Engineer: The target is a DUF2188 domain-containing protein from Pseudomonas, possibly just one domain: MSGNYPFVVHYRLHGQAHSVEVESASEAFTPSQARTHVESLHTSVNSSDITDISVSAGQQGGPSEPGHKQAS

The starting binder is a nanobody: QVQLQESGGGLVQAGGSLRLTCALSERVSSILVMGWFRQPPGKEREFVASLLLDGGVTHYTDSVKGRFTISRDNAENTLYLQMNSLKTEDTAVYYCAAYEYDYSRGGIEVTYWGQGTQVTVSS

This is the structural model for those sequences.
Amino acid sequence: MSGNYPFVVHYRLHGQAHSVEVESASEAFTPSQARTHVESLHTSVNSSDITDISVSAGQQGGPSEPGHKQAS
Amino acid sequence: QVQLQESGGGLVQAGGSLRLTCALSERVSSILVMGWFRQPPGKEREFVASLLLDGGVTHYTDSVKGRFTISRDNAENTLYLQMNSLKTEDTAVYYCAAYEYDYSRGGIEVTYWGQGTQVTVSS
């Protein structure tokens, strides 16, 4: 079964903030896995152009606590 | 040498289904992502779907979301693309692809391509 665990990956590309919703077969979704995923979405882009990668739980209308570390 | 071999292509009526299979000739730990691309007649090769091998995270081009499913067998070196509700615009040669980190560029690139399998969708 695919898509069992929802996450949101936050990152910057060329100074602009992005986020992408993902579903993972594993509950252990790490920033390293997130970087690999995001880099595979932007193969024409150098890895150094993708910065500030962070992962949060998928929370579309769900849990009461956002569970993120970003101040801005 | 890593070799990718696609199978499962063919002629199918619009609305039908096909399942593509990609066999990887050997396990290689440097491969991080696998995916499918397609080249429609007279057009450039375009991205279809990808799967992060660690954790099973997927991504799809918009035109196939909800219709195509990428998956793999963890016990075997096999990648699949289940194609449902096929449309004539899905007609293309489909290529399996494997991605590795390219230290010279500093990013992830497709480093291995299959030979392709033809999918033809007729009305």

Where does it sit?

Analyst: Across the target's helix around Thr36 and Ser40, the strand around Glu23, and neighbouring loops. CDR1 touches the helix, CDR2 spans helix and strand, and CDR3 reaches toward target Ser47. Numbering is sequential along each chain, not an antibody scheme. All structures and binding outcomes here are computed, and none is measured.

Engineer: Call the running best the template. What do p.Leu32Gln and p.Ile108Met do to the starting binder?

Analyst: This candidate is expected to be a stronger binder and becomes the template. In CDR1, Gln32 rests on target Thr36, as leucine does. In CDR3, isoleucine at 108 lies against target Thr36 and Glu39, whereas methionine covers Glu39 and Ser40. Its unbranched chain may follow the helix more easily, though neither edit is isolated. Binder Tyr101 also gains contact with target Ser47.

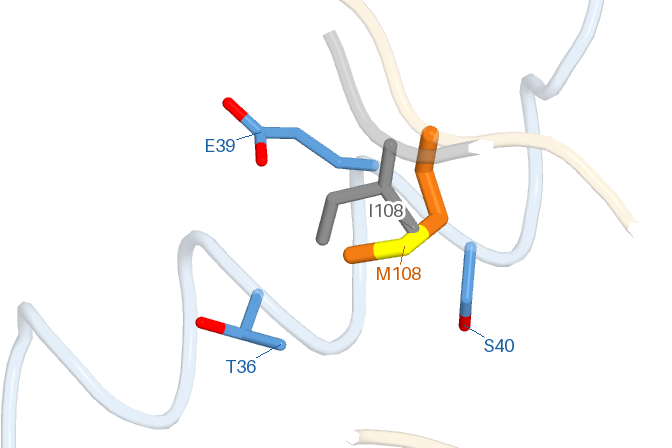
The p.Ile108Met edit beside target Thr36, Glu39 and Ser40, with the old side chain gray, the new one orange and target residues blue. Each close-up shows one of several predicted models, with close polar atoms joined by dashes; the discussion ignores those that don't recur across predictions.

Engineer: And p.Gly56Phe with p.Thr58Lys, both in CDR2?

Analyst: They are predicted to stabilize the complex, so both carry forward. Phe56 leans on target Ala25, which glycine only grazes. Lys58 keeps the backbone pairing with target Glu23 but drops threonine's additional hydrogen bond. The extra nonpolar contact may help, as might positive charge near an acidic strand.

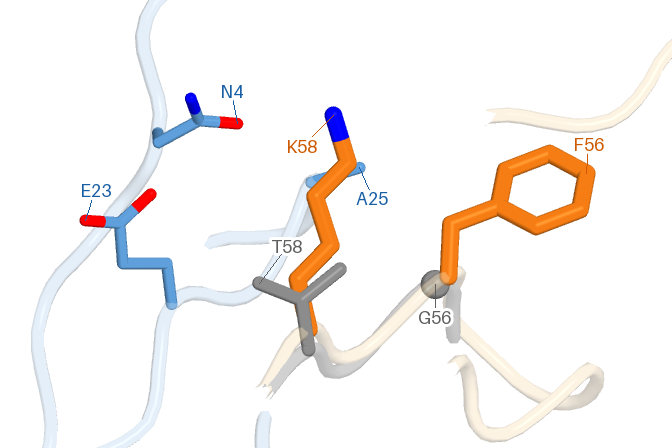
The p.Gly56Phe and p.Thr58Lys edits near target Glu23 and Ala25.

Engineer: What about p.Ser50Thr and p.Tyr101Arg?

Analyst: The pair is predicted to be neutral, and the template stays. Either residue at CDR2 position 50 merely brushes target His37. Arg101 exchanges tyrosine's contact with target Ser47 for a salt bridge to target Glu39, while binder Gly106 loses its backbone bond to Ser47. Gains and losses may cancel.

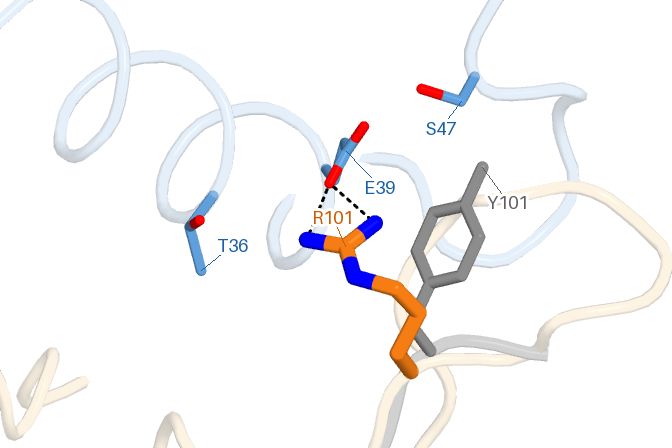
The p.Tyr101Arg edit with target Thr36, Glu39 and Ser47.

Engineer: Suppose the edits are p.Leu52Tyr and p.Gly55Lys.

Analyst: Expect a much weaker binder, with no reliable placement predicted. In the template's CDR2, Leu52 sits against target Gln33 and Thr36, and Gly55 bonds to the backbone of target Ala25. Tyrosine may crowd the helix, or the loop may need glycine's flexibility.

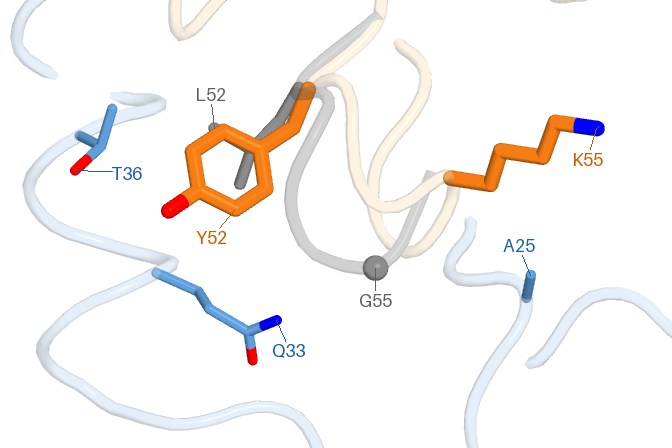
The p.Leu52Tyr and p.Gly55Lys edits, laid onto the template's pose, near target Ala25, Gln33 and Thr36.

Engineer: How do p.Val57Ser and p.His59Leu fare?

Analyst: These CDR2 edits are predicted to be beneficial and enter the template. Ser57 gives up valine's contact with target Val22, keeps Ser24 and Phe29, and hydrogen-bonds to His37. Leu59 loses histidine's bond to the target Glu21 backbone but adds Val20 and Val22 to its contacts with His37 and Leu41. Leucine plausibly suits this largely hydrophobic patch between strand and helix. The binder's framework residues Phe37 and Phe47 also meet the helix region, while its Gln32 and Val33 lose their packing.

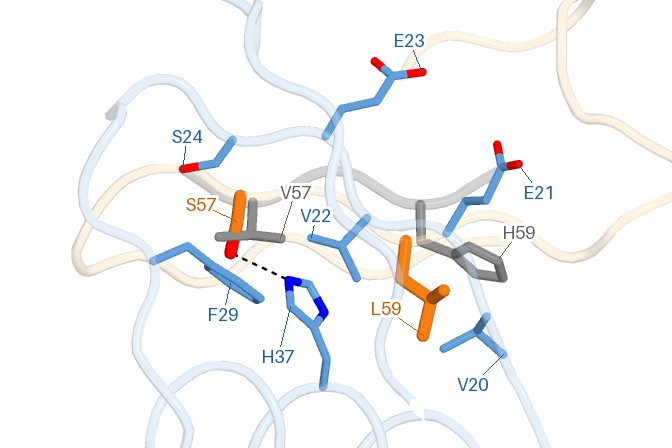
The p.Val57Ser and p.His59Leu edits among target Val20, Val22, Ser24, Phe29 and His37.

Engineer: What happens with p.Leu52Met and p.Ser57Phe?

Analyst: They are predicted to destabilize the complex severely, leaving no dependable pose. The template's Leu52 and Ser57 both touch target His37. Phenylalanine cannot offer serine's hydroxyl and may be too large for the space beside target Phe29, but methionine's share is unknown.

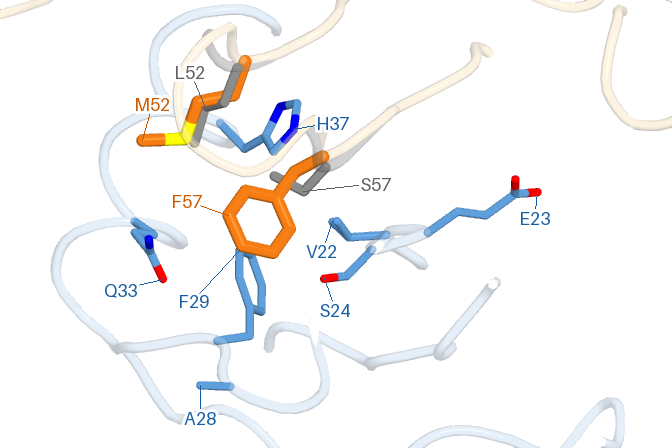
The p.Leu52Met and p.Ser57Phe edits near target Phe29, Gln33 and His37.

Engineer: Take p.Val33Gln with p.Gly55Ser.

Analyst: The combination is predicted to be strongly deleterious, and its position on the target is uncertain. Binder Val33 only skims the target helix, and Gly55 the loop around target Ala25, so lost contacts explain little. The binder's loop shapes may depend on these residues.

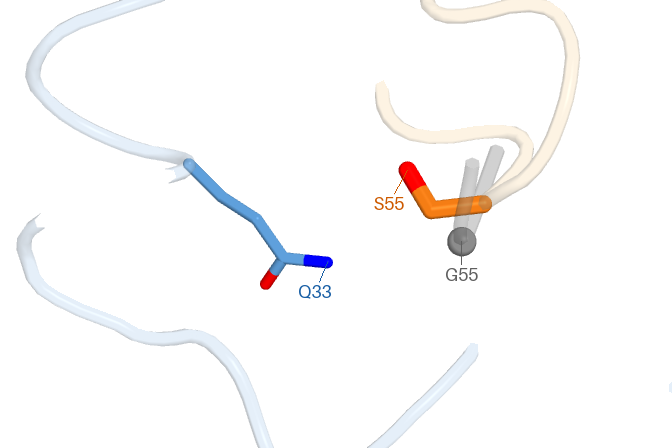
The p.Gly55Ser edit beside target Gln33.

Engineer: How about p.Phe56Leu and p.Tyr99Arg?

Analyst: This candidate is expected to be a far weaker binder. Leu56 makes backbone bonds to target Ser24 and Ala25, which Phe56 by now hardly touches. In CDR3, however, Tyr99 packs against target Ser40 and Thr43 and bonds to the Ser40 backbone, whereas arginine only bonds to the Glu39 backbone. Binder Ser57 also loosens from target His37. Losing the ring's flat surface may outweigh the new bonds.

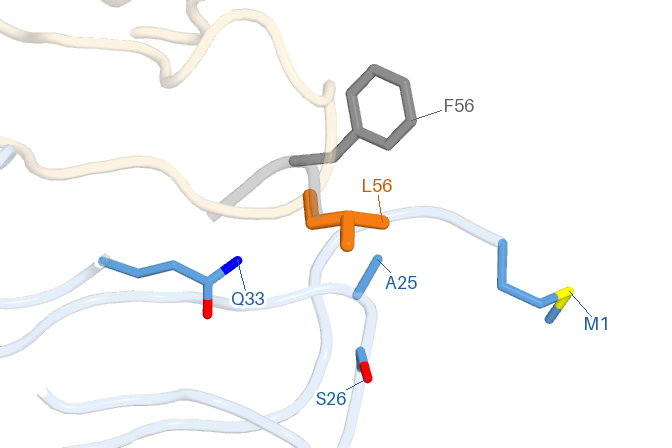
The p.Phe56Leu edit near target Ala25, Ser26 and Gln33.

Engineer: And p.Ser50Pro with p.Ser57Arg?

Analyst: A large destabilization is predicted, with no trustworthy pose. In the current template both serines hydrogen-bond to target His37, and Ser50 also to target Ser40. Proline has no hydrogen-bond donor and may distort the binder's strand, while arginine probably needs more room than position 57 offers.

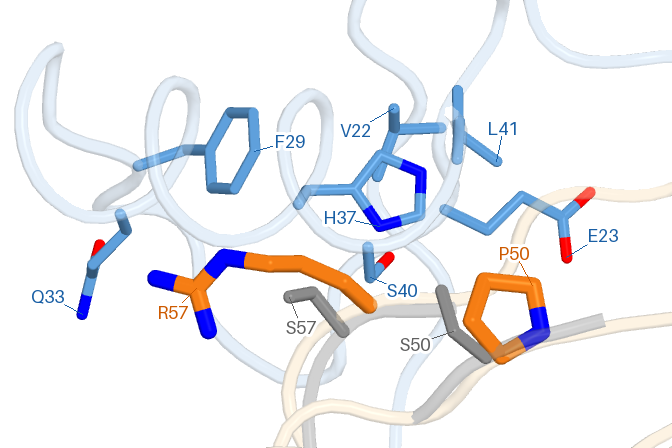
The p.Ser50Pro and p.Ser57Arg edits around target Phe29, His37 and Ser40.

Engineer: What if p.Leu52Tyr comes with p.Leu59Phe?

Analyst: That is predicted to be highly deleterious, and no convincing complex emerges. The template's leucines flank target His37, with Leu59 also reaching the strand. Rigid rings may fit poorly there. Both candidates carrying Tyr52 fare badly, which casts suspicion on it without clearing Phe59.

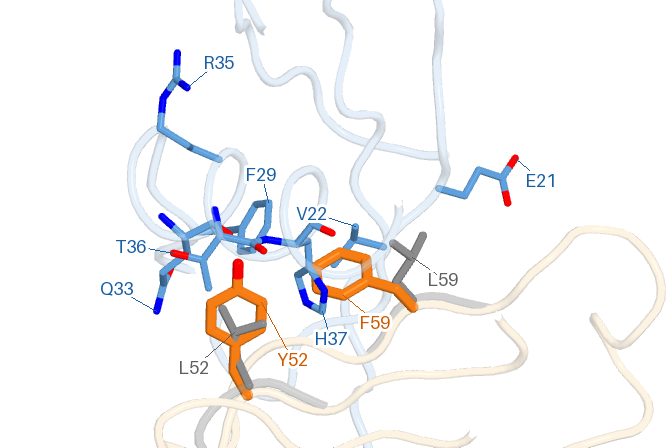
The p.Leu52Tyr and p.Leu59Phe edits, laid onto the template's pose, near target Val22, Gln33, Thr36 and His37.

Engineer: Consider p.Val33His and p.Arg105Thr.

Analyst: A much weaker binder is expected. Binder His33 touches more than valine does, meeting target Thr36 and His37 and hydrogen-bonding to Ser40. CDR3 position 105 stays peripheral with either residue. Meanwhile, binder Leu59 loses target Val22, and binder Met108 its packing against target Glu39. Histidine may wedge the better contacts apart.

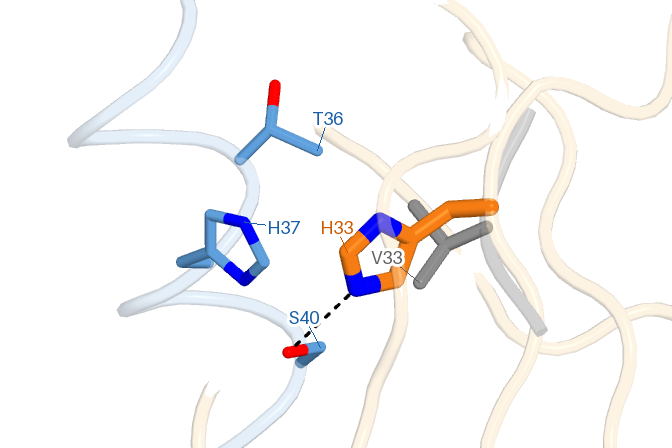
The p.Val33His edit beside target Thr36, His37 and Ser40.

Engineer: What comes of p.Lys58Gln and p.Gly107Arg?

Analyst: They are predicted to be neutral, so the template stands. Gln58 keeps the backbone pairing with target Glu23, suggesting that lysine's charge is dispensable. In CDR3, Arg107 reaches target Val45 and Asn46, where glycine offers little. That may be offset as binder Phe37 leaves target Thr43 and binder Met108 leaves target Thr36.

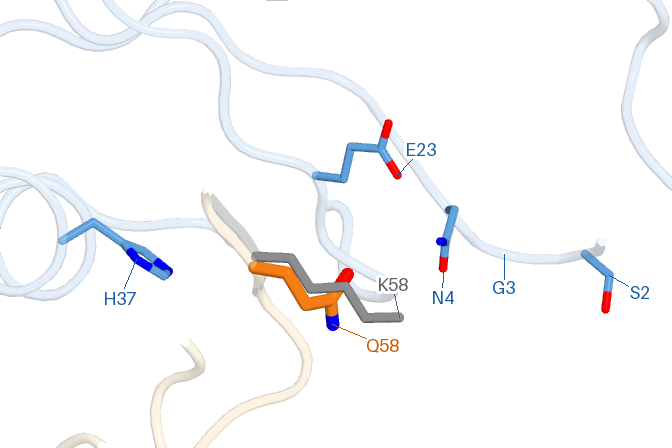
The p.Lys58Gln edit near target Asn4, Glu23 and His37.

Engineer: And p.Val33Thr together with p.Met108Asp?

Analyst: These are predicted to destabilize the complex greatly. Binder Thr33 is as marginal as valine. The template's Met108 lies along target Thr36 and Glu39, with a backbone bond to the latter, but aspartate keeps no lasting contact. A short acidic side chain probably covers too little and is repelled by Glu39.

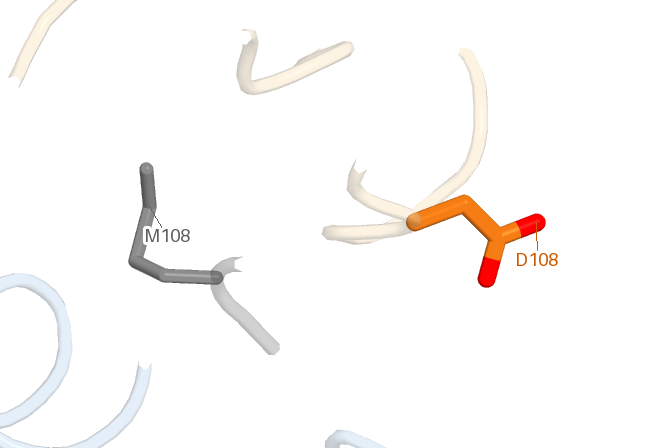
The p.Met108Asp edit, with the template laid onto the candidate's pose and no target residues drawn.

Engineer: What about p.Phe56Trp and p.Met108Glu?

Analyst: This too is expected to be a far weaker binder. Trp56, like phenylalanine, only grazes the target. Glu108 retains target Thr36 and the backbone bond to Glu39, but no longer packs against that glutamate, again consistent with charge repulsion. Binder Ser57 and Leu59 also lose some packing.

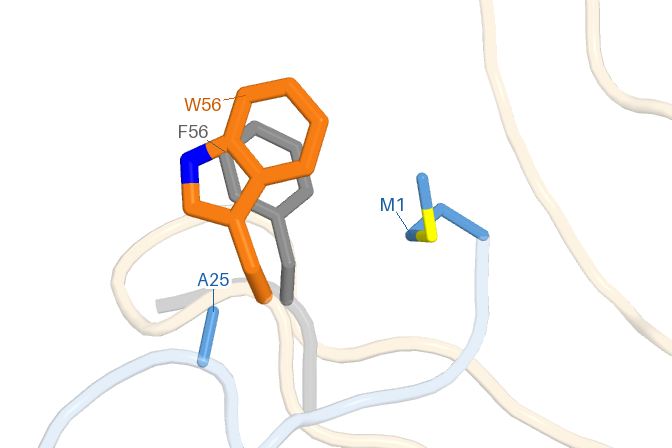
The p.Phe56Trp edit near target Met1 and Ala25.

Engineer: How do p.Asp54Glu and p.Phe56Met compare with the template?

Analyst: The predicted effect is neutral, and neither is kept. In CDR2, Glu54 loses the backbone bond that Asp54 makes to target Gln33, and Met56 makes as little contact as phenylalanine. Apparently neither that bond nor the ring is essential.

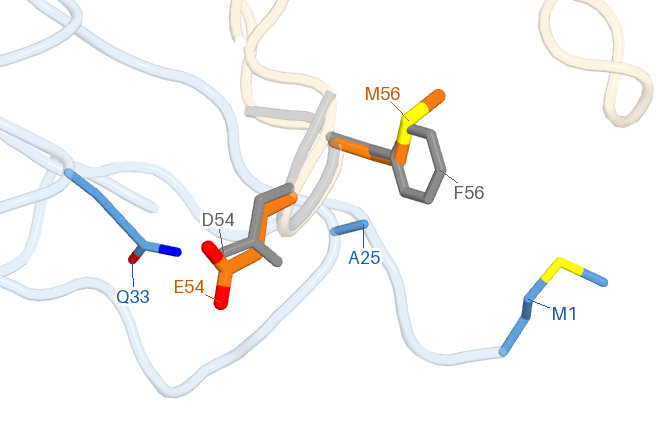
The p.Asp54Glu and p.Phe56Met edits near target Ala25 and Gln33.

Engineer: Suppose p.Leu59Pro accompanies p.Gly107Asn.

Analyst: The pair is predicted to be severely deleterious, with no settled pose. Proline removes leucine's reach into the target's hydrophobic patch and may disrupt the neighbouring strand pairing. Binder Gly107 has little contact and accepts arginine in another candidate, so proline is the likelier cause.

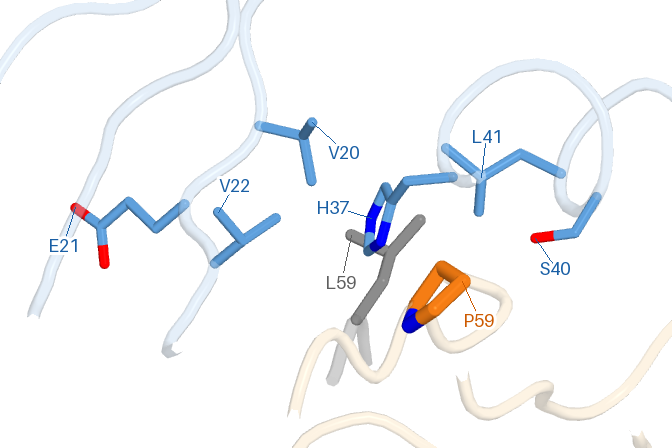
The p.Leu59Pro edit facing target Val20, Val22, His37 and Leu41.

Engineer: What do p.Leu52Phe and p.Lys58Thr give?

Analyst: A much weaker binder is expected. Of leucine's target partners Gln33, Thr36 and His37, Phe52 keeps only Thr36. Binder Ser50 and Ser57 also each lose a bond to target His37. Thr58 preserves the pairing with target Glu23, so the ring more likely disturbs the fit.

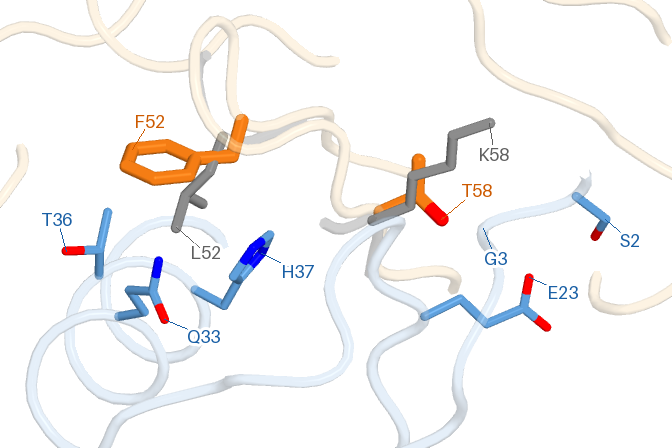
The p.Leu52Phe and p.Lys58Thr edits near target Glu23, Gln33, Thr36 and His37.

Engineer: And p.Ser57Val with p.Tyr99Trp?

Analyst: They are predicted to destabilize the complex substantially. Val57 regains target Val22 but forfeits serine's hydrogen bonding to target His37. Trp99 holds target Ser40 yet loses Thr43, as does binder Phe37. Valine appears in earlier templates, so it can fit, but the lost polar contact and the larger ring may both cost something.

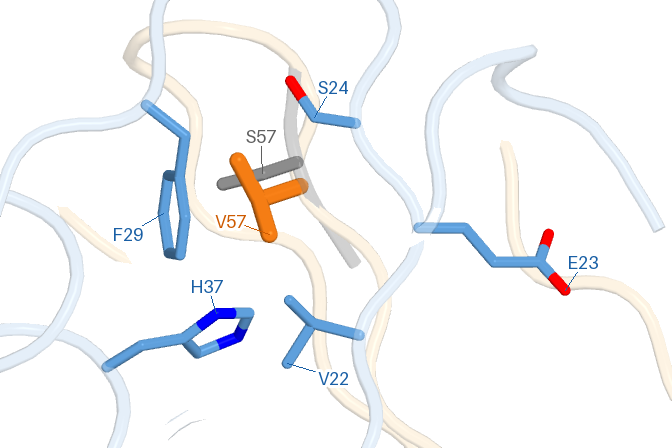
The p.Ser57Val edit among target Val22, Ser24, Phe29 and His37.

Engineer: Which design is best overall?

Analyst: The template carrying p.Leu32Gln, p.Gly56Phe, p.Val57Ser, p.Thr58Lys, p.His59Leu and p.Ile108Met. It is expected to be a far stronger binder than the start, with a confidently modelled interface: QVQLQESGGGLVQAGGSLRLTCALSERVSSIQVMGWFRQPPGKEREFVASLLLDGFSKLYTDSVKGRFTISRDNAENTLYLQMNSLKTEDTAVYYCAAYEYDYSRGGMEVTYWGQGTQVTVSS

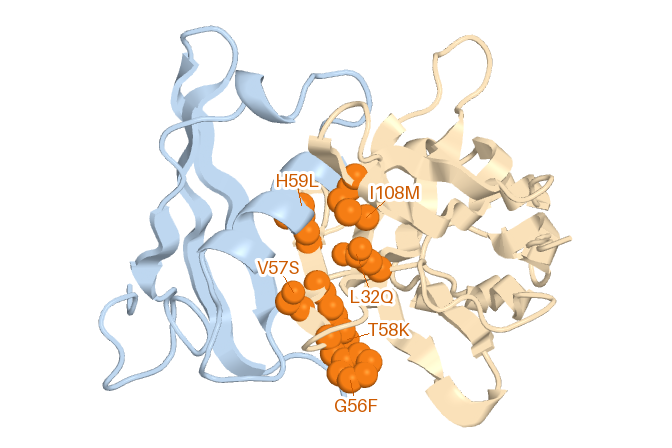
The whole final complex, with the target pale blue, the binder pale orange and side chains that differ from the start as orange spheres.

Engineer: So what does this target want from a binder?

Analyst: The predictions favor a close fit around target His37, with small hydroxyl side chains at binder positions 50 and 57 and leucines at 52 and 59. Leu59 covers the target's Val20, Val22 and Leu41. Binder position 58 pairs with target Glu23 through its backbone, so its side chain appears freer.

Along the helix, they favor an uncharged, flexible Met108 beside target Glu39 and Tyr99 against target Ser40 and Thr43. The binder's framework adds packing from Phe37 and Phe47, and a salt bridge from Lys65 to target Glu21.

They disfavor rings at binder position 52, bulk at 57, proline at 50 or 59, acids at 108, and replacing Val33, Gly55 or Tyr99. Because edits come in pairs, each preference is an inference, and a new contact is no promise of stronger predicted binding when established ones give way.